# Nanobody variants against a helical surface of a Stenotrophomonas tetratricopeptide repeat protein

The surface this nanobody covers lies across several helices of a tetratricopeptide repeat protein from Stenotrophomonas. It mixes phenylalanines and aliphatic side chains with glycines, polar groups and charges of both signs.

Target sequence: MDIRSAKLLLESGDLDGARKQLLEIVERDPSSERAWLLLVGLGFRTNDANLSLQALRQLEKIRPRDAFVVSGLVDCLIQLERYGEAKEVIRAFSDAAVPGTPAHDTVLQEHRRALQFINDRLEAAGKSSGSP

Starting nanobody: EVQLVESGGGLVQPGGSLRLSCAASGFTFSPLITIGWVRRAPGKGEELVAYIQLFDLSTDYADSVKGRFTISADISKNTAYLQMNSLRVEDTAVYYCAKWTRTKVERSVHWGQGTLVTVSS

Backbone model:
């Protein structure tokens, strides 16, 4: 089983076949960026945010603080309503960011909107418990 | 704010080539974004010419441009491109870059201002 075979399955629409092959590939080689990226895409195509999140977590280990990976992580965690984890990913990226670089500044601006969305949801949940 | 800025349009003879660029600002390319090119010729509706899904860089094309046009993206430069070869008079149109986002935080389509491509002898 190799990456090319799995990609052909994705292109032909055999999504279950592609899933099985890609999972076997990353089991044998957890450092395969290409296989993890294809699993991210497969998760989005099949509306499986958990699969995409799993793949993005592995990519984060391989490419720490990568803006593309971090943006994907935040989106998946919000879709799964795992807001505390999404805020932690945003905080960790902000703490590690080099201020003034255009790519990092842009990601931080996008995360400000994501944080507002998250905080609104957490405040709504807190109102029913009487939290200040 | 989200902005898409197209460049690279102009006047070209039939059979010629152009490369359009779409530079993004106010957002970062991410796996949940699709970038595409839509054209509007005089007196015609919109035609989705090509798109690229950023999570795996997969692409697709309108039948009218297959084999002649190539869409690509450079994630690190926040820029997408449309290489247009073997141009024909019927390719004359305003070409718009578009961004599709579908997340809980944002469900949107954003458009650039467009760049005119004129194919004429």

Every structure and effect described here comes from computational prediction rather than measurement. Residues are numbered sequentially along each chain, not by an antibody scheme. Each candidate is made from the baseline, meaning the best design so far, and compared with it.

## Candidate 1: K104L

Leucine replaces Lys104 in the binder's CDR3. The starting design cannot be placed reliably on the target, so the lysine has no assignable partners. The mutation is predicted to be deleterious and is dropped. This candidate's placement is also uncertain, leaving no structural explanation.

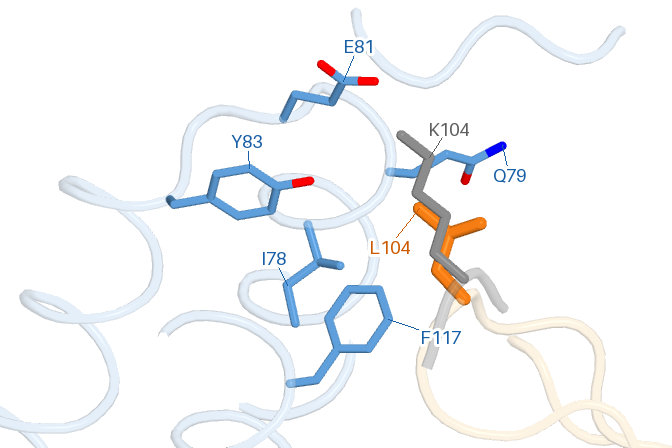
K104L near target Ile78, Gln79 and Glu81, with the old side chain gray, the new one orange and target residues blue. In every panel, a dashed line is a polar contact in that particular model; the text goes by what most predictions agree on, which may be fewer bonds.

## Candidate 2: T28M

Thr28 in CDR1, whose contacts are likewise undefined, becomes methionine. The predicted effect is neutral. The complex remains unsettled, and the starting design stays as the baseline.

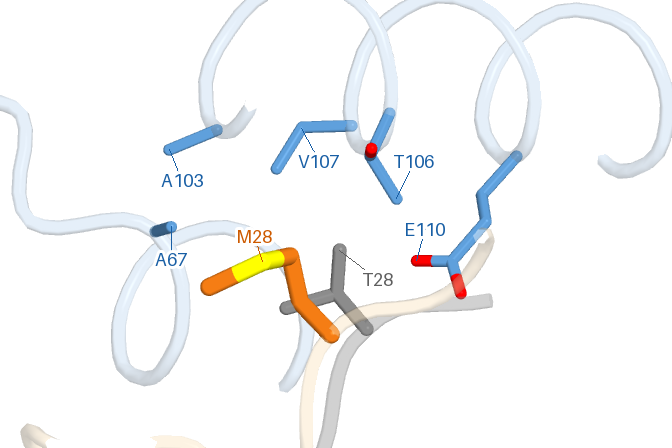
T28M beside target Ala67, Thr106 and Glu110.

## Candidate 3: F29W

Tryptophan takes the place of CDR1 Phe29, another residue without dependable contacts. This candidate is predicted to bind far more tightly and becomes the baseline.

The nanobody now adopts a well-defined position, yet Trp29 only grazes target Ala67 and Phe68. Such light contact does not explain so large a gain. The bigger ring may instead help shape CDR1 so that its neighbors meet the target.

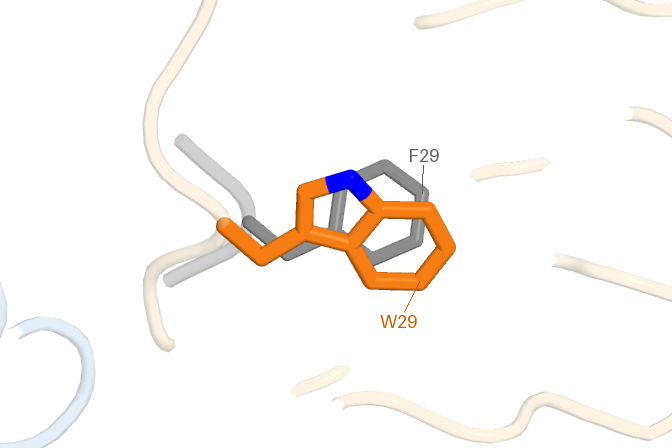
F29W, with no target residue close enough to be drawn.

## Candidate 4: P31V

Pro31 in CDR1, which nestles against target Phe44, Phe68 and Gly72, is changed to valine. Predicted binding is much weaker, so proline stays. The variant has no reliable placement. Proline probably both restrains the loop and fits the space that the target's glycine leaves beside the two aromatic rings.

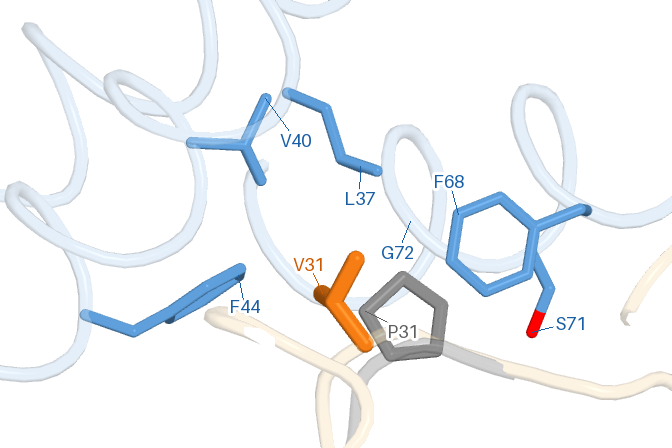
P31V among target Phe44, Phe68 and Gly72.

## Candidate 5: G26S

Serine replaces CDR1 Gly26, which just brushes target Thr106. The mutation is predicted to be neutral and is not kept.

Ser26 lightly touches target Glu110. Elsewhere, binder Ser30 gains a hydrogen bond to target Asp75, while binder Asp56 loses contact with target Gly41. These shifts may offset each other.

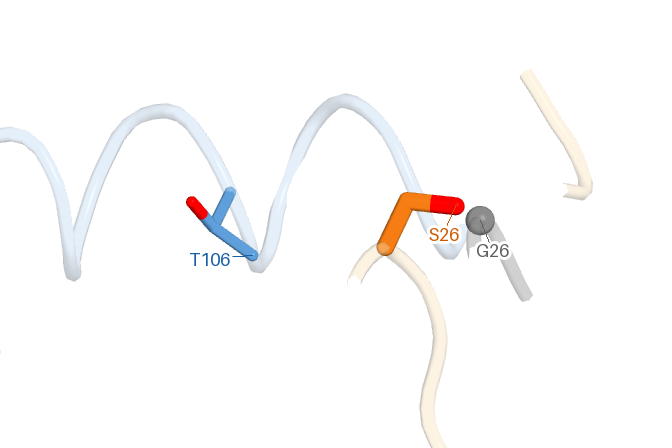
G26S next to target Thr106.

## Candidate 6: E106Y

The binder's Glu106, in CDR3, forms a salt bridge with target Arg113 and is mutated to tyrosine. The change is predicted to be strongly deleterious, and glutamate is retained. No trustworthy arrangement emerges, plausibly because a bulky neutral ring cannot replace the charge pairing.

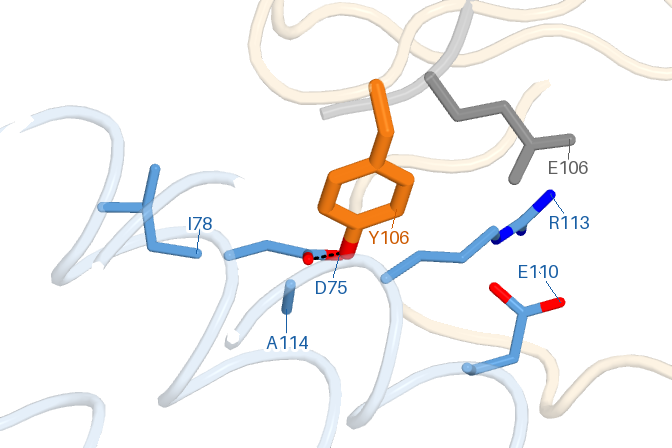
E106Y with target Asp75, Glu110 and Arg113.

## Candidate 7: W29I

Binder Trp29, in marginal contact with target Ala67 and Phe68, becomes isoleucine. The candidate is predicted to bind more weakly and is set aside.

Ile29 actually sits more closely against target Phe68, but binder Phe55, Asp56 and Ile75 lose their packing with target Arg45, Gly41 and Phe68, respectively. This suggests that position 29 matters for more than its own contacts.

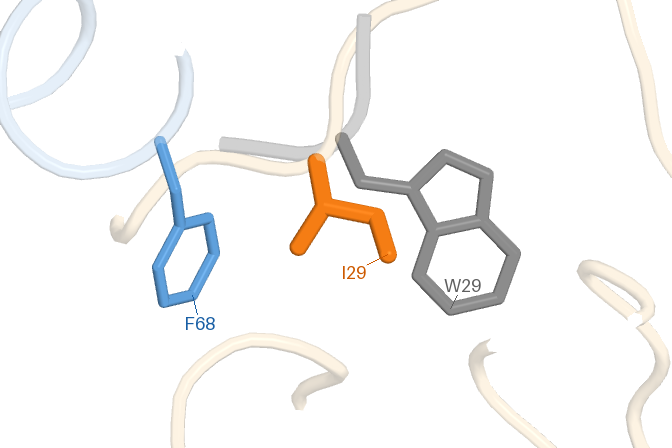
W29I beside target Phe68.

## Candidate 8: D56Y

Tyrosine is substituted for Asp56 in CDR2, which lies against target Gly41. Much weaker binding is predicted, leaving the baseline unchanged. The nanobody can no longer be positioned with confidence. A helix glycine allows close approach, so there may be little room for a ring, and the lost negative charge could also matter.

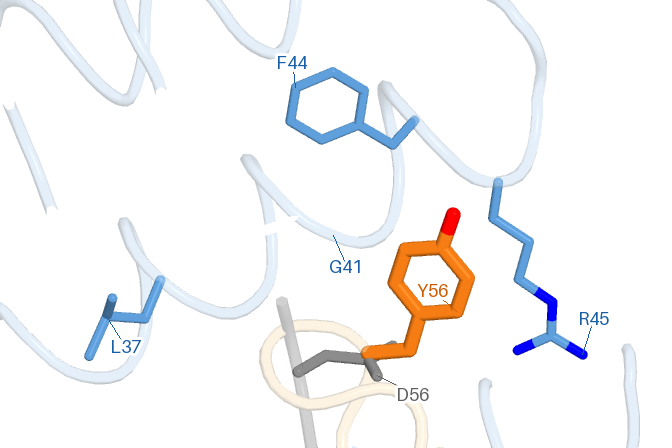
D56Y near target Gly41, Phe44 and Arg45.

## Candidate 9: L32I

Leu32 in CDR1 rests on target Phe44 and Asp75 and is exchanged for its isomer, isoleucine. The swap is predicted to be highly deleterious, so leucine remains. The binding geometry becomes uncertain. With size and hydrophobicity nearly unchanged, the likely cause is shape, since isoleucine branches right beside the backbone.

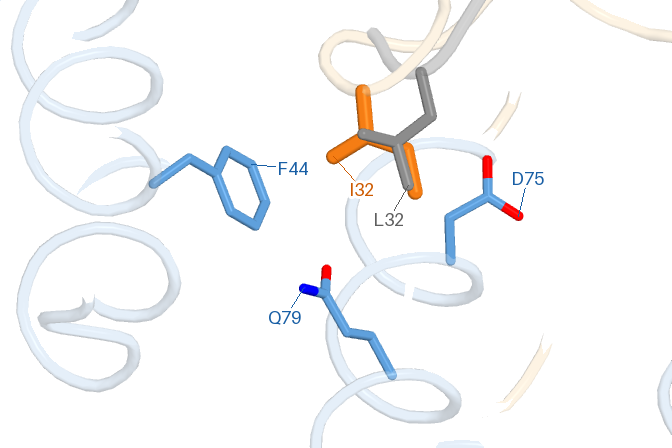
L32I with target Phe44, Asp75 and Gln79.

## Candidate 10: S30Y

Ser30 in CDR1, which skims target Phe68, Ser71 and Asp75, becomes tyrosine. This variant is predicted to bind far more weakly and is discarded. It yields no dependable complex to inspect, but a broad, rigid ring may fit poorly against this partly polar patch.

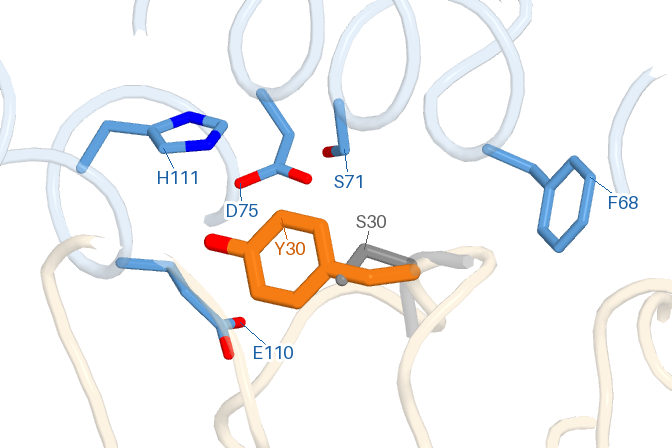
S30Y near target Phe68, Ser71, Asp75 and Glu110.

## Candidate 11: D56N

Asparagine replaces binder Asp56, the CDR2 residue against target Gly41. The predicted effect is severely deleterious, and aspartate stays.

The nanobody again loses its defined position. Asparagine is about the size of aspartate, so bulk cannot explain both results here. Both replacements remove a negative charge, which probably complements nearby target Arg45.

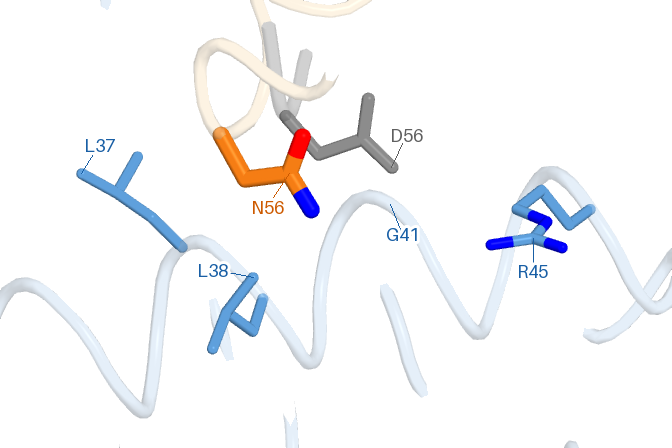
D56N beside target Leu38, Gly41 and Arg45.

## Candidate 12: K104P

Binder Lys104 is changed to proline. In the current baseline, the lysine lies along target Ile78, Gln79 and Phe117, hydrogen bonds to the Gln79 backbone and forms a salt bridge with target Glu81. The mutation is predicted to be beneficial, making F29W+K104P the baseline.

Pro104 sits against target Asp75, Ile78 and Gln79. Binder Thr103 gains contact with target Asp75, while binder Val105 gives up packing with target Ile78, Arg113 and Ala114. Proline may hold CDR3 in a shape worth more than the lost interactions. Leucine offers no such restraint, although it was tried on a different baseline.

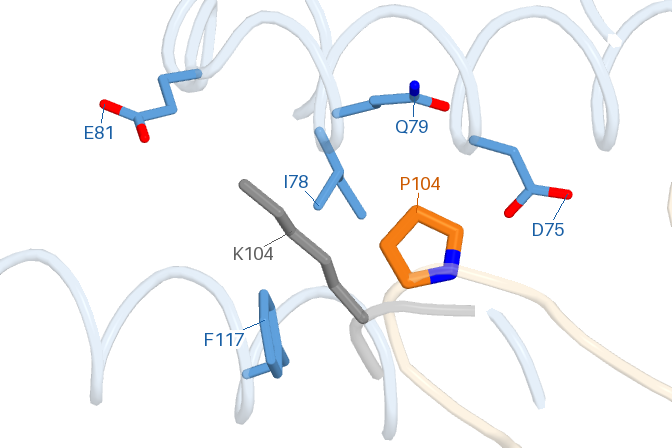
K104P with target Asp75, Ile78, Gln79 and Glu81.

## Candidate 13: P31M

Methionine replaces binder Pro31 at its contact with target Phe44, Phe68 and Gly72. Binding is predicted to be far weaker, and the baseline stands. No convincing placement is found. A long, flexible side chain presumably supplies neither proline's compact shape nor its backbone restraint.

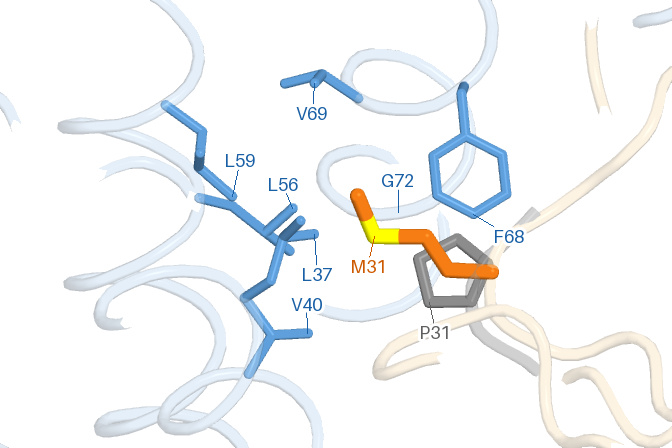
P31M among target Leu37, Val40, Phe68 and Gly72.

## Candidate 14: S30R

Binder Ser30, still only in light contact with target Phe68, Ser71 and Asp75, becomes arginine. The candidate is predicted to bind much more tightly, so the baseline is now F29W+S30R+K104P.

Arg30 lies against target Ser71 and forms salt bridges with target Asp75 and Glu110. Its flexible chain delivers a positive charge to both carboxylates, which neither serine nor tyrosine can do. That charge match likely accounts for the gain.

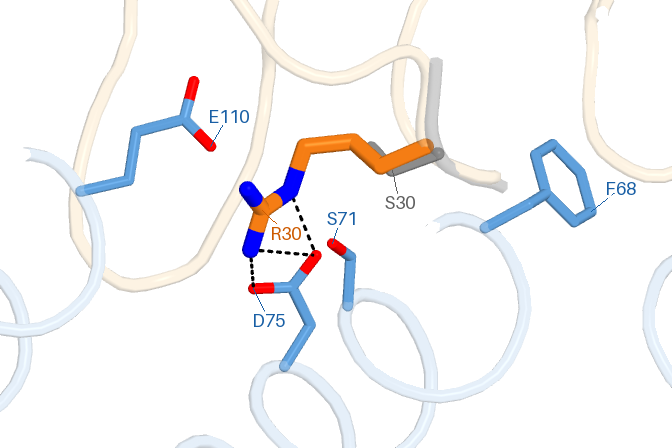
S30R with target Ser71, Asp75 and Glu110.

## Candidate 15: W29T

Threonine is substituted for binder Trp29, which now only brushes target Phe68. The change is predicted to be deleterious, and tryptophan is kept. Thr29 makes the same faint contact, so the contacts do not explain the loss. An indirect role for the large ring remains plausible.

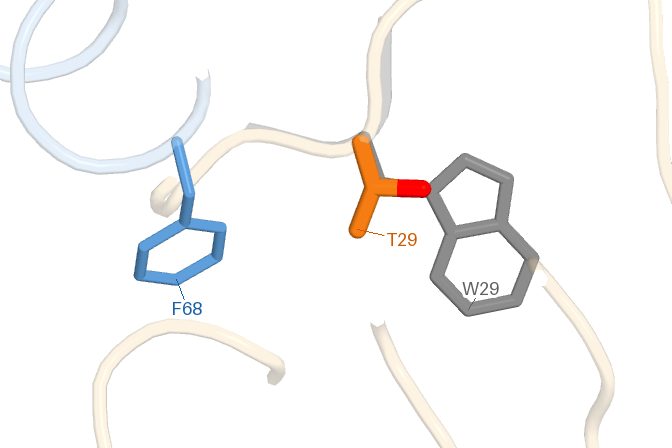
W29T next to target Phe68.

## Candidate 16: P31V

Valine again replaces binder Pro31, now on the baseline carrying Arg30 and Pro104, where the proline still meets target Phe44, Phe68 and Gly72. The prediction is for much weaker binding, and the mutation is dropped.

This time the complex is interpretable. Val31 contacts target Val40, Phe44 and Phe68 but not Gly72. Binder Phe55, Asp56 and Ile75 lose packing with target Phe44, Gly41 and Phe68, respectively, suggesting that valine fits only by disturbing the surrounding interface.

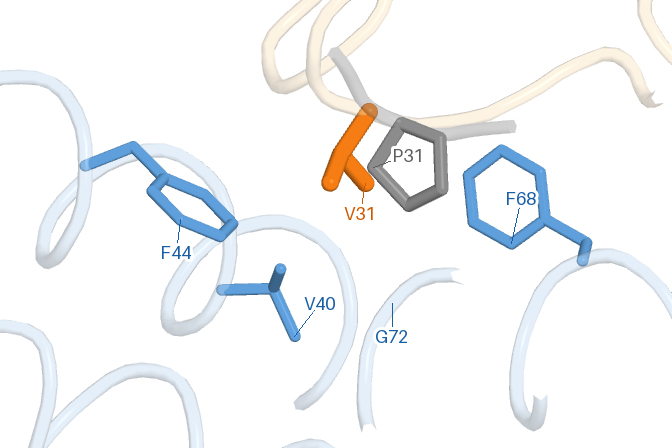
P31V with target Val40, Phe44, Phe68 and Gly72.

## Candidate 17: P31A

Binder Pro31, with the same target partners, is changed to alanine. This is predicted to be deleterious, so the baseline holds.

Ala31 keeps target Phe44 and Phe68 but misses Gly72, and binder Asp56 loses contact with target Gly41. The penalty is smaller than with valine or methionine, perhaps because alanine gives up proline's fit and rigidity without adding awkward bulk.

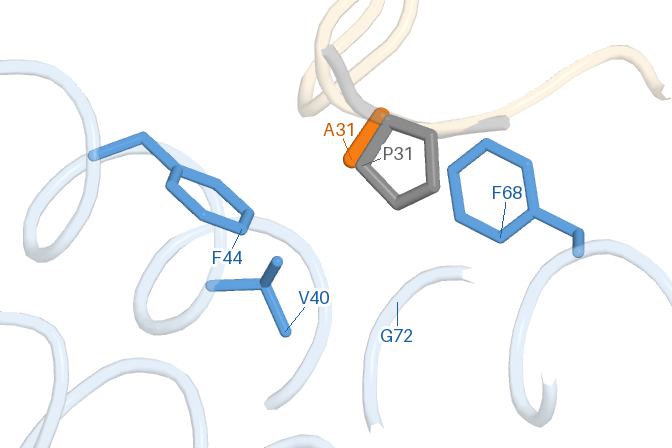
P31A beside target Phe44, Phe68 and Gly72.

## The best design and what this target favors

The top-ranked design is candidate 14, F29W+S30R+K104P. It has a confidently modelled interface and is predicted to bind far more tightly than the start.

Final sequence: EVQLVESGGGLVQPGGSLRLSCAASGFTWRPLITIGWVRRAPGKGEELVAYIQLFDLSTDYADSVKGRFTISADISKNTAYLQMNSLRVEDTAVYYCAKWTRTPVERSVHWGQGTLVTVSS

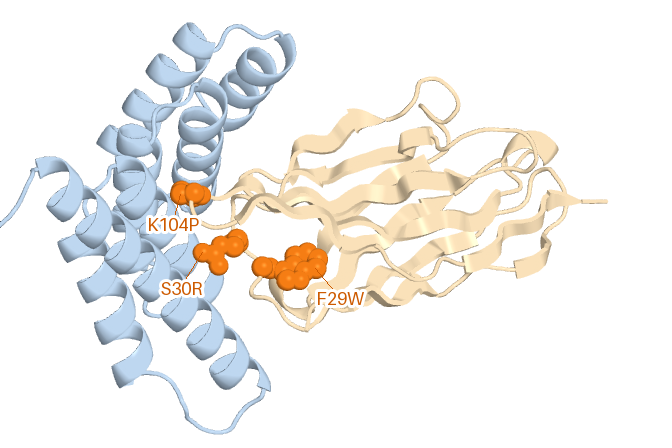
The whole final complex, with the target pale blue, the binder pale orange and the side chains of F29W+S30R+K104P as orange spheres.

The predictions favor a binder whose CDR1 matches both shape and charge. Compact Pro31 fits against target Phe44, Phe68 and Gly72, Leu32 adds packing on target Phe44, and Arg30 pairs with target Asp75 and Glu110. Binder Thr28 also hydrogen bonds to that glutamate. Tryptophan is preferred at position 29 despite little direct contact.

In CDR2, the favored arrangement puts aromatic Phe55 over target Gly41, Phe44 and Arg45, with binder Asp56 forming a salt bridge and binder Ser58 a hydrogen bond to that arginine. Framework Ile75 adds hydrophobic contact with target Phe68. CDR3 does best with Pro104 against target Ile78 and Gln79, flanked by binder Thr103 on target Asp75 and binder Val105 on target Phe117.

The predictions argue against removing the negative charge at binder position 56, placing tyrosine at 30 or 106, shrinking Trp29 or replacing Pro31. Even conservative-looking swaps such as L32I and D56N carry large predicted penalties, so chemical similarity alone is a poor guide on this surface.